# Minibinder mutations against a Hahella anti-sigma factor antagonist

The target was the anti-sigma factor antagonist from unclassified Hahella.

Target sequence: MNITEYSCNDYLVIALDGTFDANAVQHCREQLEESALNHVGGVAFDLSDVSFMDSSGIGALVFIYKQLHANRRQMALVGLQGQPQRLATLLRIDRTILSFDTMKSFIALQQPVQEQRA

Starting binder sequence: SIYRKAVEKLSKEELIELIDKLVAEQWAIIDIQGQHFYNGASPKAPKKTHDRFNAVLARLEIVREVLAEL

Co-folded model of the target and the binder:
């Protein structure tokens, strides 16, 4: 699994690519925890390239969400599809954590109430 | 399956209530897995927590399928 991080407005975007399972969590735990806790704004996980999640992957996301929520910081999930989307829907994670179908829709929500600039 | 046949006997209201209970159980298991993430525990330990998650997930899928057929 590969991790890419970049800024988008006030959000730190963490893009995950591959399988987000127990082994992936073990390899990236310290990076994910430090990135999420050291950013002052919100955190968005771009999951559009994640093909599979298990209980460990979900556990990591929920733990980070709870840490951010306790500090009144926002977290978003972006681009859920396939098995990860079915899992999120079944568990009502998409009702608890703010979710967007695409990075475009996530970025569009952050723009002012005026119409979006093309 | 025996579980599906039992679930098919439930009313719509009972199915919704069962879904709520199964989702709550899944969130409890997710919290256990989050503690493993925080404490740096082995990702594959304990195996029974992973097995519980998958068993509850399978039941939740059946209950949602039955509800959708109503």
């Amino acid at each position: 699994m590969n991790i890419t991080e970049y800024s988008c407005n006030d959000y730190l975007v963490i893009a995950l690519d591959g399988t987000f399972d127990a082994n992936a969590v073990q390899h990236c735990r310290e990076q994910l925890e430090e990135s999420a806790l050291n950013h002052v704004g919100g955190v968005a996980f771009d999951l559009s390239d994640v093909s599979f999640m298990d209980s460990s992957g979900i556990g990591a996301l929920v733990f980070i969400y709870k840490q951010l929520h306790a500090n009144r910081r926002q977290m978003a999930l972006v681009g859920l599809q396939g098995q990860p989307q079915r899992l999120a829907t079944l568990l009502r994670i998409d009702r608890t954590i703010l979710s967007f179908d695409t990075m475009k829709s996530f970025i569009a929500l952050q723009q002012p109430v005026q119409e979006q600039r093309a | 399956s025996i579980y599906r046949k039992a679930v098919e006997k439930l009313s719509k209201e009972e199915l919704i209530e069962l879904i709520d209970k199964l989702v709550a159980e899944q969130w409890a298991i997710i919290d256990i897995q989050g503690q493993h993430f925080y404490n740096g525990a082995s990702p594959k330990a304990p195996k029974k927590t992973h097995d519980r998650f998958n068993a509850v997930l399978a039941r939740l899928e059946i209950v949602r399928e039955v509800l959708a057929e109503l």

All structures and binding effects described here were predicted by computation, and none was measured in a laboratory.

## Binder helix 2 and its helix 3 partners

Once G34→L was introduced in the first step, the predicted interaction with the target weakened greatly. G34, in binder helix 2, had lightly touched target G59 and F63, and the leucine variant could not be placed on the target with confidence. Glycine lets two helices approach closely, so a side chain here probably had too little room. The starting design remained the running best.

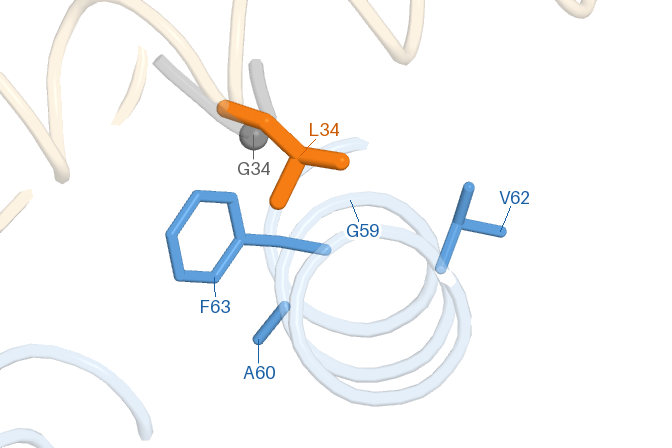
G34→L, laid onto the earlier design's pose beside target G59, A60, V62 and F63, with the old side chain gray, the new one orange and target residues blue. Here and below, any dashes link polar atoms that lie close in one sampled model; some don't hold up in repeat predictions, and the text doesn't count them.

Scoring I19→M in step 2 suggested essentially unchanged binding. Both side chains only grazed target R92 from helix 2, consistent with a peripheral site that accepted either hydrophobic residue. Binder R64 no longer lay near the like charge of target R92, without evident benefit. The mutation was not kept.

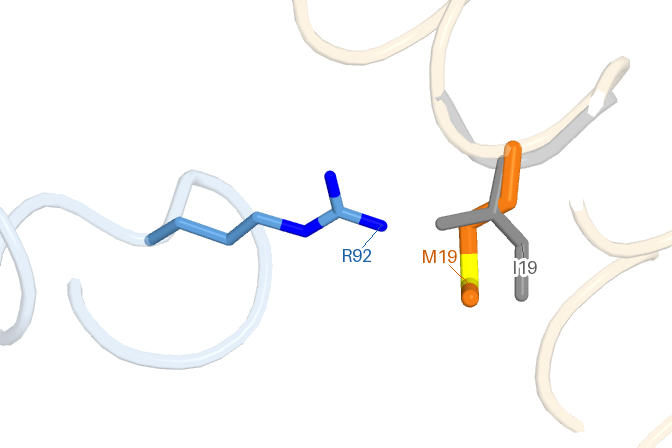
I19→M beside target R92.

The predicted outcome of Q33→N in step 3 was a less stable complex. From helix 2, Q33 had hydrogen-bonded to target S55 and S56 and rested against S55, whereas asparagine retained only the bond to S55. Being one methylene shorter, it probably could not bring its amide within reach of both serines. Q33 was retained.

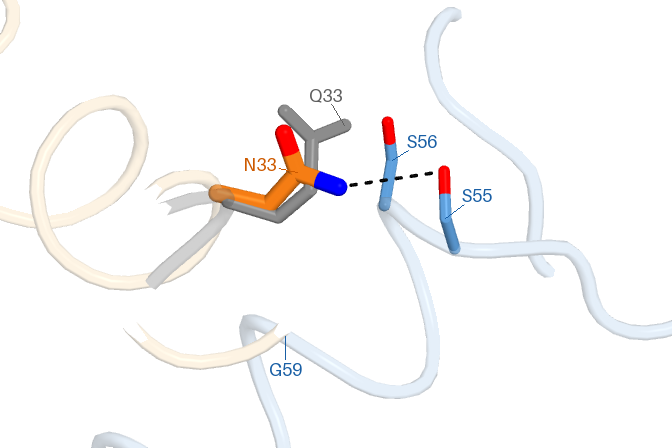
Q33→N with target S55, S56 and G59.

With F37→D and H50→T introduced together in step 4, the modelled interaction weakened. The ring of F37, in helix 2, had nestled among target V25, R29, A60, F63 and I64, while aspartate made only a backbone hydrogen bond to R29. In helix 3, H50 had leaned on target D54, but threonine merely brushed target S55. Binder Y38 gained contact with target R29 and E33, and binder Q33 lost its bond to target S55. Replacing an aromatic ring with a small charged group in a largely nonpolar pocket was a plausible cost, although the two effects could not be separated. Both mutations were discarded.

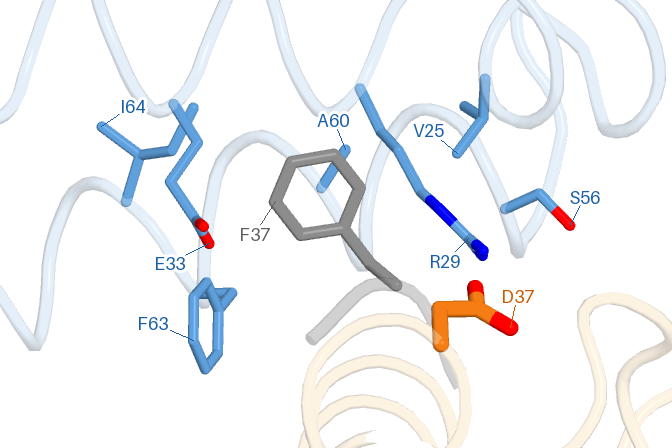
F37→D with target V25, R29, E33, S56, A60, F63 and I64.

Evaluation of Q26→F with F37→Y, both in helix 2, suggested poorer binding in step 5. F26 extended the glutamine's contact with target L91 to I58 and I93, but Y37 kept only target F63 from the former pocket, and the binder shifted. Binder I30 traded target I58 for K66, and binder Q33 lost its hold on target S55, which met binder N54 and L57 instead. The tyrosine hydroxyl may have fitted the pocket badly, or the bulkier residue 26 may have displaced the helix. Neither was carried forward.

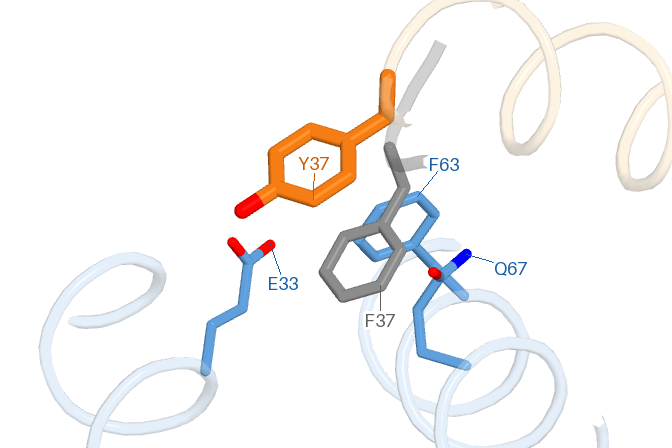
F37→Y with target E33, F63 and Q67, the old binder laid onto the new pose.

In step 6, the computed outcome of Q26→I with E61→D was a destabilized complex. Isoleucine lay against target L91 just as glutamine had. In helix 3, E61 had rested on target L90, which the shorter aspartate scarcely reached. That lost packing may have mattered, as may the β-branched isoleucine, which is less favorable in a helix than glutamine. The pair was rejected with no way to apportion the loss.

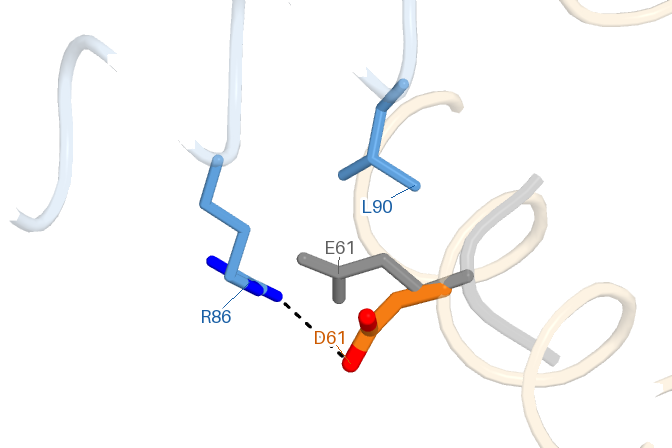
E61→D with target R86 and L90.

Once Q35→E was introduced in step 7, the predicted interaction persisted much as before. Neither residue at this helix 2 position engaged the target consistently, so the added negative charge had no apparent partner there. The starting design was still the running best.

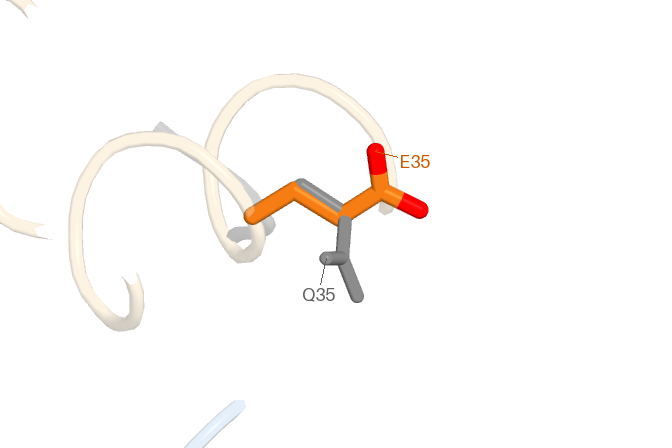
Q35→E, with no target residue close enough to be drawn.

## The end of helix 2 and the flanking surfaces

Scoring Y38→H in step 8 suggested much better binding. Y38, late in helix 2, had lain against target F63. Histidine preserved that contact and added a hydrogen bond to target E33, while neighboring binder F37 also came to rest on E33. An imidazole can both sit against an aromatic ring and donate a hydrogen bond to a carboxylate. That may have helped in this particular background, although the contacts did not establish why the gain was so large. This variant became the running best.

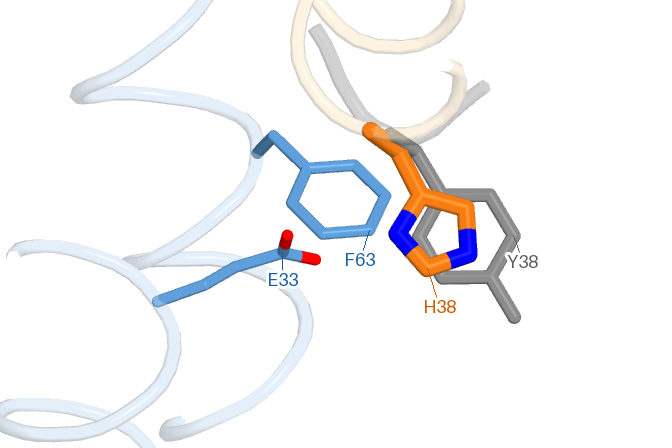
Y38→H with target E33 and F63.

The predicted outcome of K44→A in step 9 was a complex of similar stability. This helix 3 position had no lasting contact with the target as either lysine or alanine. A backbone hydrogen bond appeared between binder H38 and target R29 but brought no clear advantage, and K44 was retained.

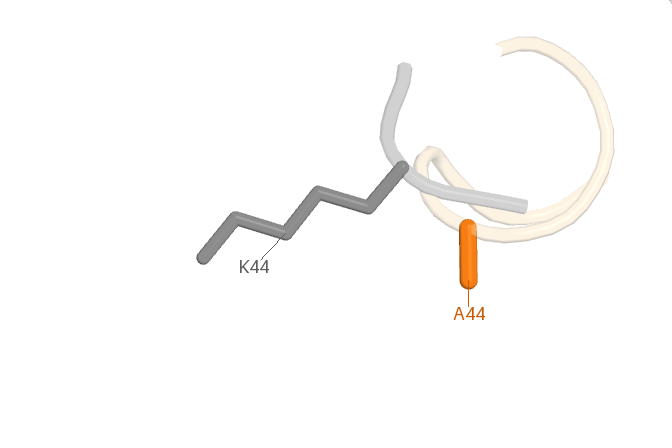
K44→A, with no target residue near enough to be shown.

When H38→D and F53→Y were introduced in step 10, the modelled interaction weakened sharply. H38 had engaged target E33 and F63, and F53, in helix 3, had sat against target S55, L87 and L91. No reliable bound arrangement was obtained for the variant, so its contacts were unknown. Aspartate could have been repelled by target E33, and the tyrosine hydroxyl could have been poorly accommodated beside the leucines. Either or both might have been responsible, and both were dropped.

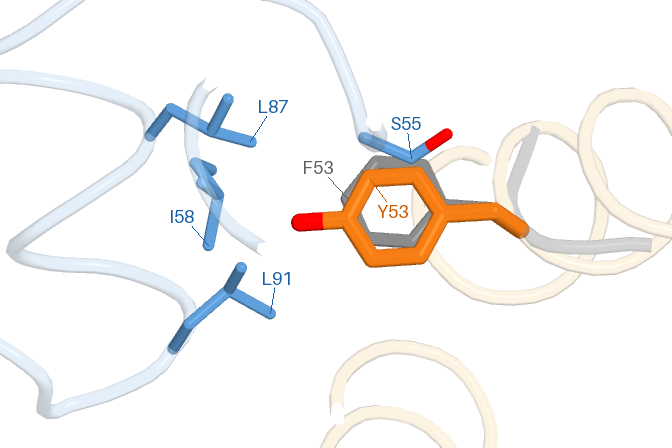
F53→Y, laid onto the earlier design's pose, with target S55, I58, L87 and L91.

Evaluation of D20→W in step 11 suggested poorer binding. D20, in helix 2, had formed a salt bridge with R92 in a target loop. Tryptophan lay against that arginine instead, and binder V23 lost its own contact with it. The indole apparently did not compensate for the charge pairing and may have crowded out the valine. D20 was retained.

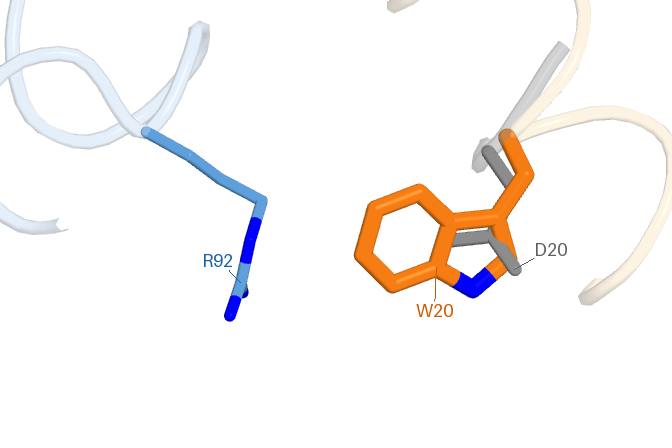
D20→W beside target R92.

For G34→S with E61→P in step 12, the computed outcome was a severely destabilized complex. G34 had sat close to target G59 and F63, and E61 against target L90, but the variant's position on the target was too uncertain to assign new contacts. Even serine may have been too large at position 34, in keeping with the leucine result. However, proline lacks a backbone amide hydrogen and could itself have disrupted helix 3. Neither mutation was kept.

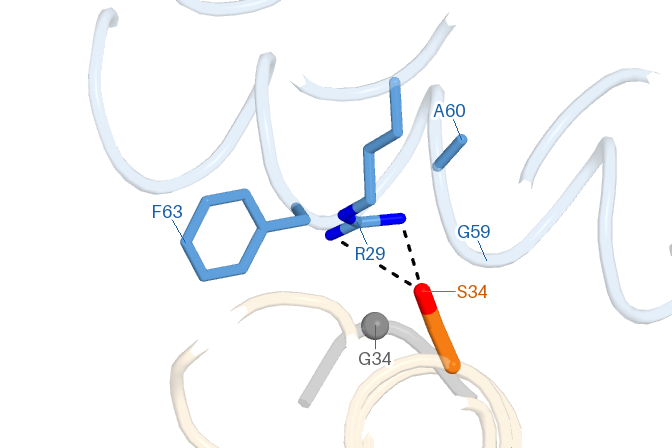
G34→S with target R29, G59, A60 and F63.

## Helix 3 and the edges of the interface

Once R64→E was introduced in step 13, the predicted interaction remained about the same. Both helix 3 side chains rested on target L90. Glutamate removed the positive charge near target R92 but formed no salt bridge with it, suggesting that charge at this position mattered little. The running best was unchanged.

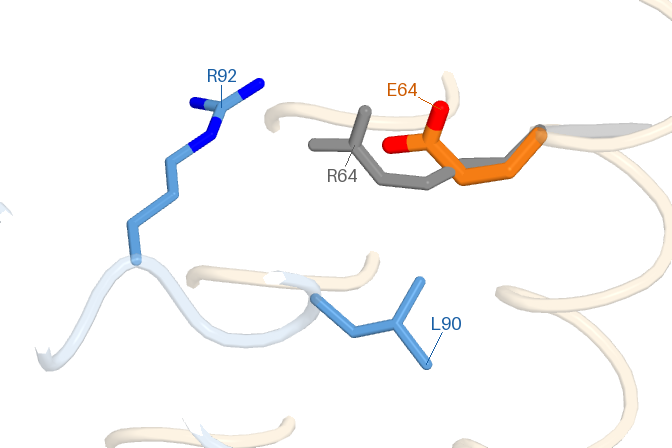
R64→E with target L90 and R92.

Scoring H50→Q in step 14 suggested better binding. In the running best, H50 had contacted target D54 and hydrogen-bonded to S55. Glutamine kept both interactions and added a hydrogen bond to the backbone of S55, probably because its flexible amide could both donate and accept at this polar site. Binder Q33 also settled against target S56 and binder H38 gained a backbone bond to target R29, although binder L60 lost contact with target L90. The mutation joined Y38→H in the running best.

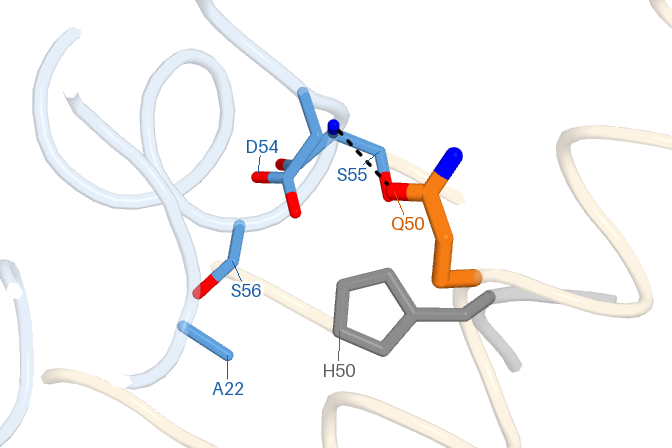
H50→Q with target A22, D54, S55 and S56.

The predicted outcome of K21→A in step 15 left the complex essentially unchanged. Neither side chain made a persistent contact with the target from helix 2, so the lysine's charge seemed dispensable for binding. The mutation was not adopted.

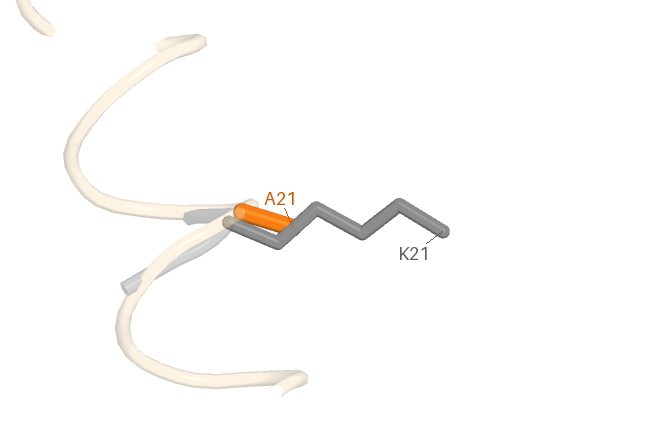
K21→A, with no target residue within drawing range.

With A6→M and P46→V introduced in step 16, the modelled interaction strengthened. Position 6, in helix 1, had no consistent target contact before or after. In helix 3, P46 had rested on target A22, whereas valine only skimmed target A22 and S56. These contacts did not explain the gain. An effect on the binder's own fold was possible, but neither mutation could be credited alone. Both entered the running best.

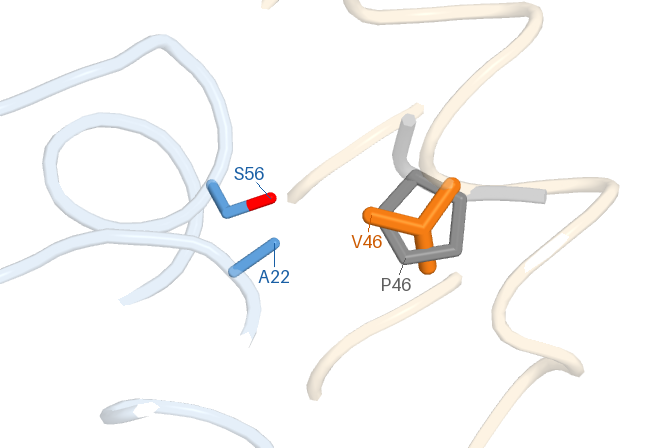
P46→V with target A22 and S56.

Evaluation of P43→N in step 17 suggested no appreciable change in binding. Proline and asparagine alike made only glancing contact with target Q26 from early in helix 3, and the new amide found no hydrogen-bonding partner on the target. P43 was retained.

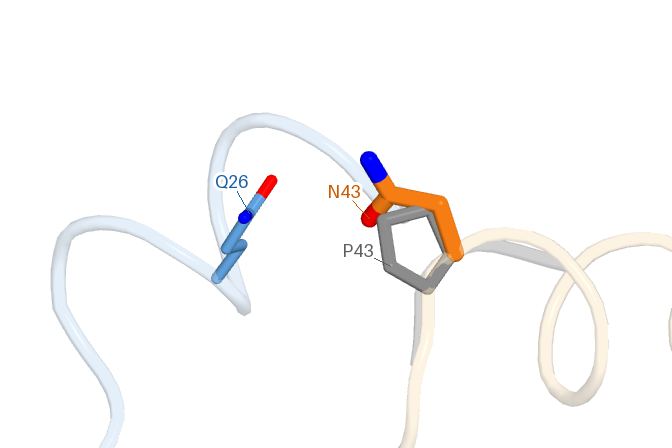
P43→N beside target Q26.

In step 18, the computed outcome of H38→Y was a complex about as stable as the running best. Tyrosine kept the packing against target E33 and F63 but lost the hydrogen bond to E33 and the backbone bond to target R29. Those bonds were therefore apparently not essential here, despite the large predicted gain in step 8. The intervening mutations may have reduced the dependence on histidine, but the contacts did not show how. H38 was retained.

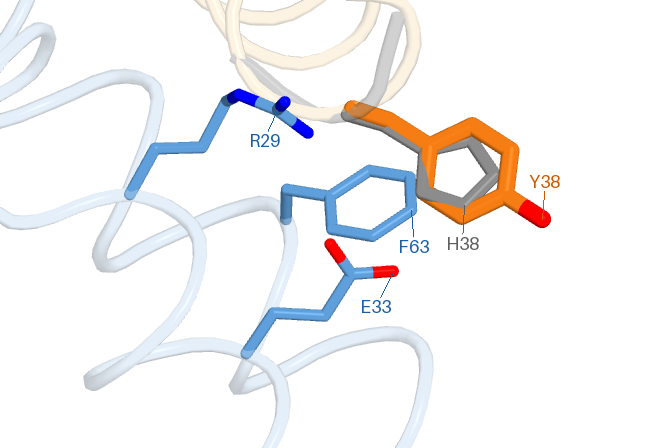
H38→Y with target R29, E33 and F63.

## The interface as a whole

The best design overall came from step 16 and carried A6→M, Y38→H, P46→V and H50→Q. Its interface was modelled with confidence, and it was predicted to bind far better than the starting design.

Final binder sequence: SIYRKMVEKLSKEELIELIDKLVAEQWAIIDIQGQHFHNGASPKAVKKTQDRFNAVLARLEIVREVLAEL

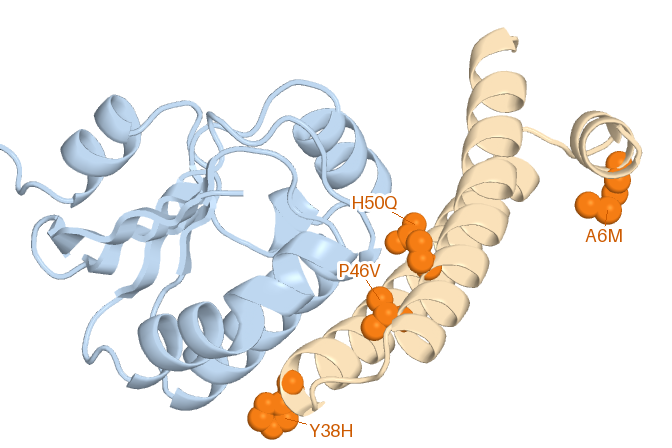
The final complex, with the target pale blue, the binder pale orange and side chains that differ from the start shown as orange spheres.

The predictions favored a nonpolar core supplied by binder helices 2 and 3. F37 filled the pocket around target V25, A60, F63 and I64, and F53 covered target L87 and L91, although both were changed only in double mutants. Glycine at binder position 34 appeared to permit the close approach. Binder W27 and I30 against target V62, L57 and L60 against target L87 and L90, and the salt bridge from binder D31 to target K66 were present in the final model but never varied.

Around that core, the predictions favored long, neutral amides at binder positions 33 and 50 for target S55 and its neighbors, and a carboxylate at position 20 for target R92. Position 38 suited a ring against target F63 and E33, with histidine preferred early and tyrosine comparable later. M6 and V46 were favored as a pair, while the changes tried at positions 19, 21, 35, 43, 44 and 64 mattered little.

The predictions argued against bulk at binder position 34, a shorter amide at 33 and loss of the salt bridge at 20. With less certainty, because the mutations came in pairs, they also disfavored aspartate at 37 or 38, tyrosine at 37 or 53, threonine at 50, phenylalanine or isoleucine at 26, and aspartate or proline at 61.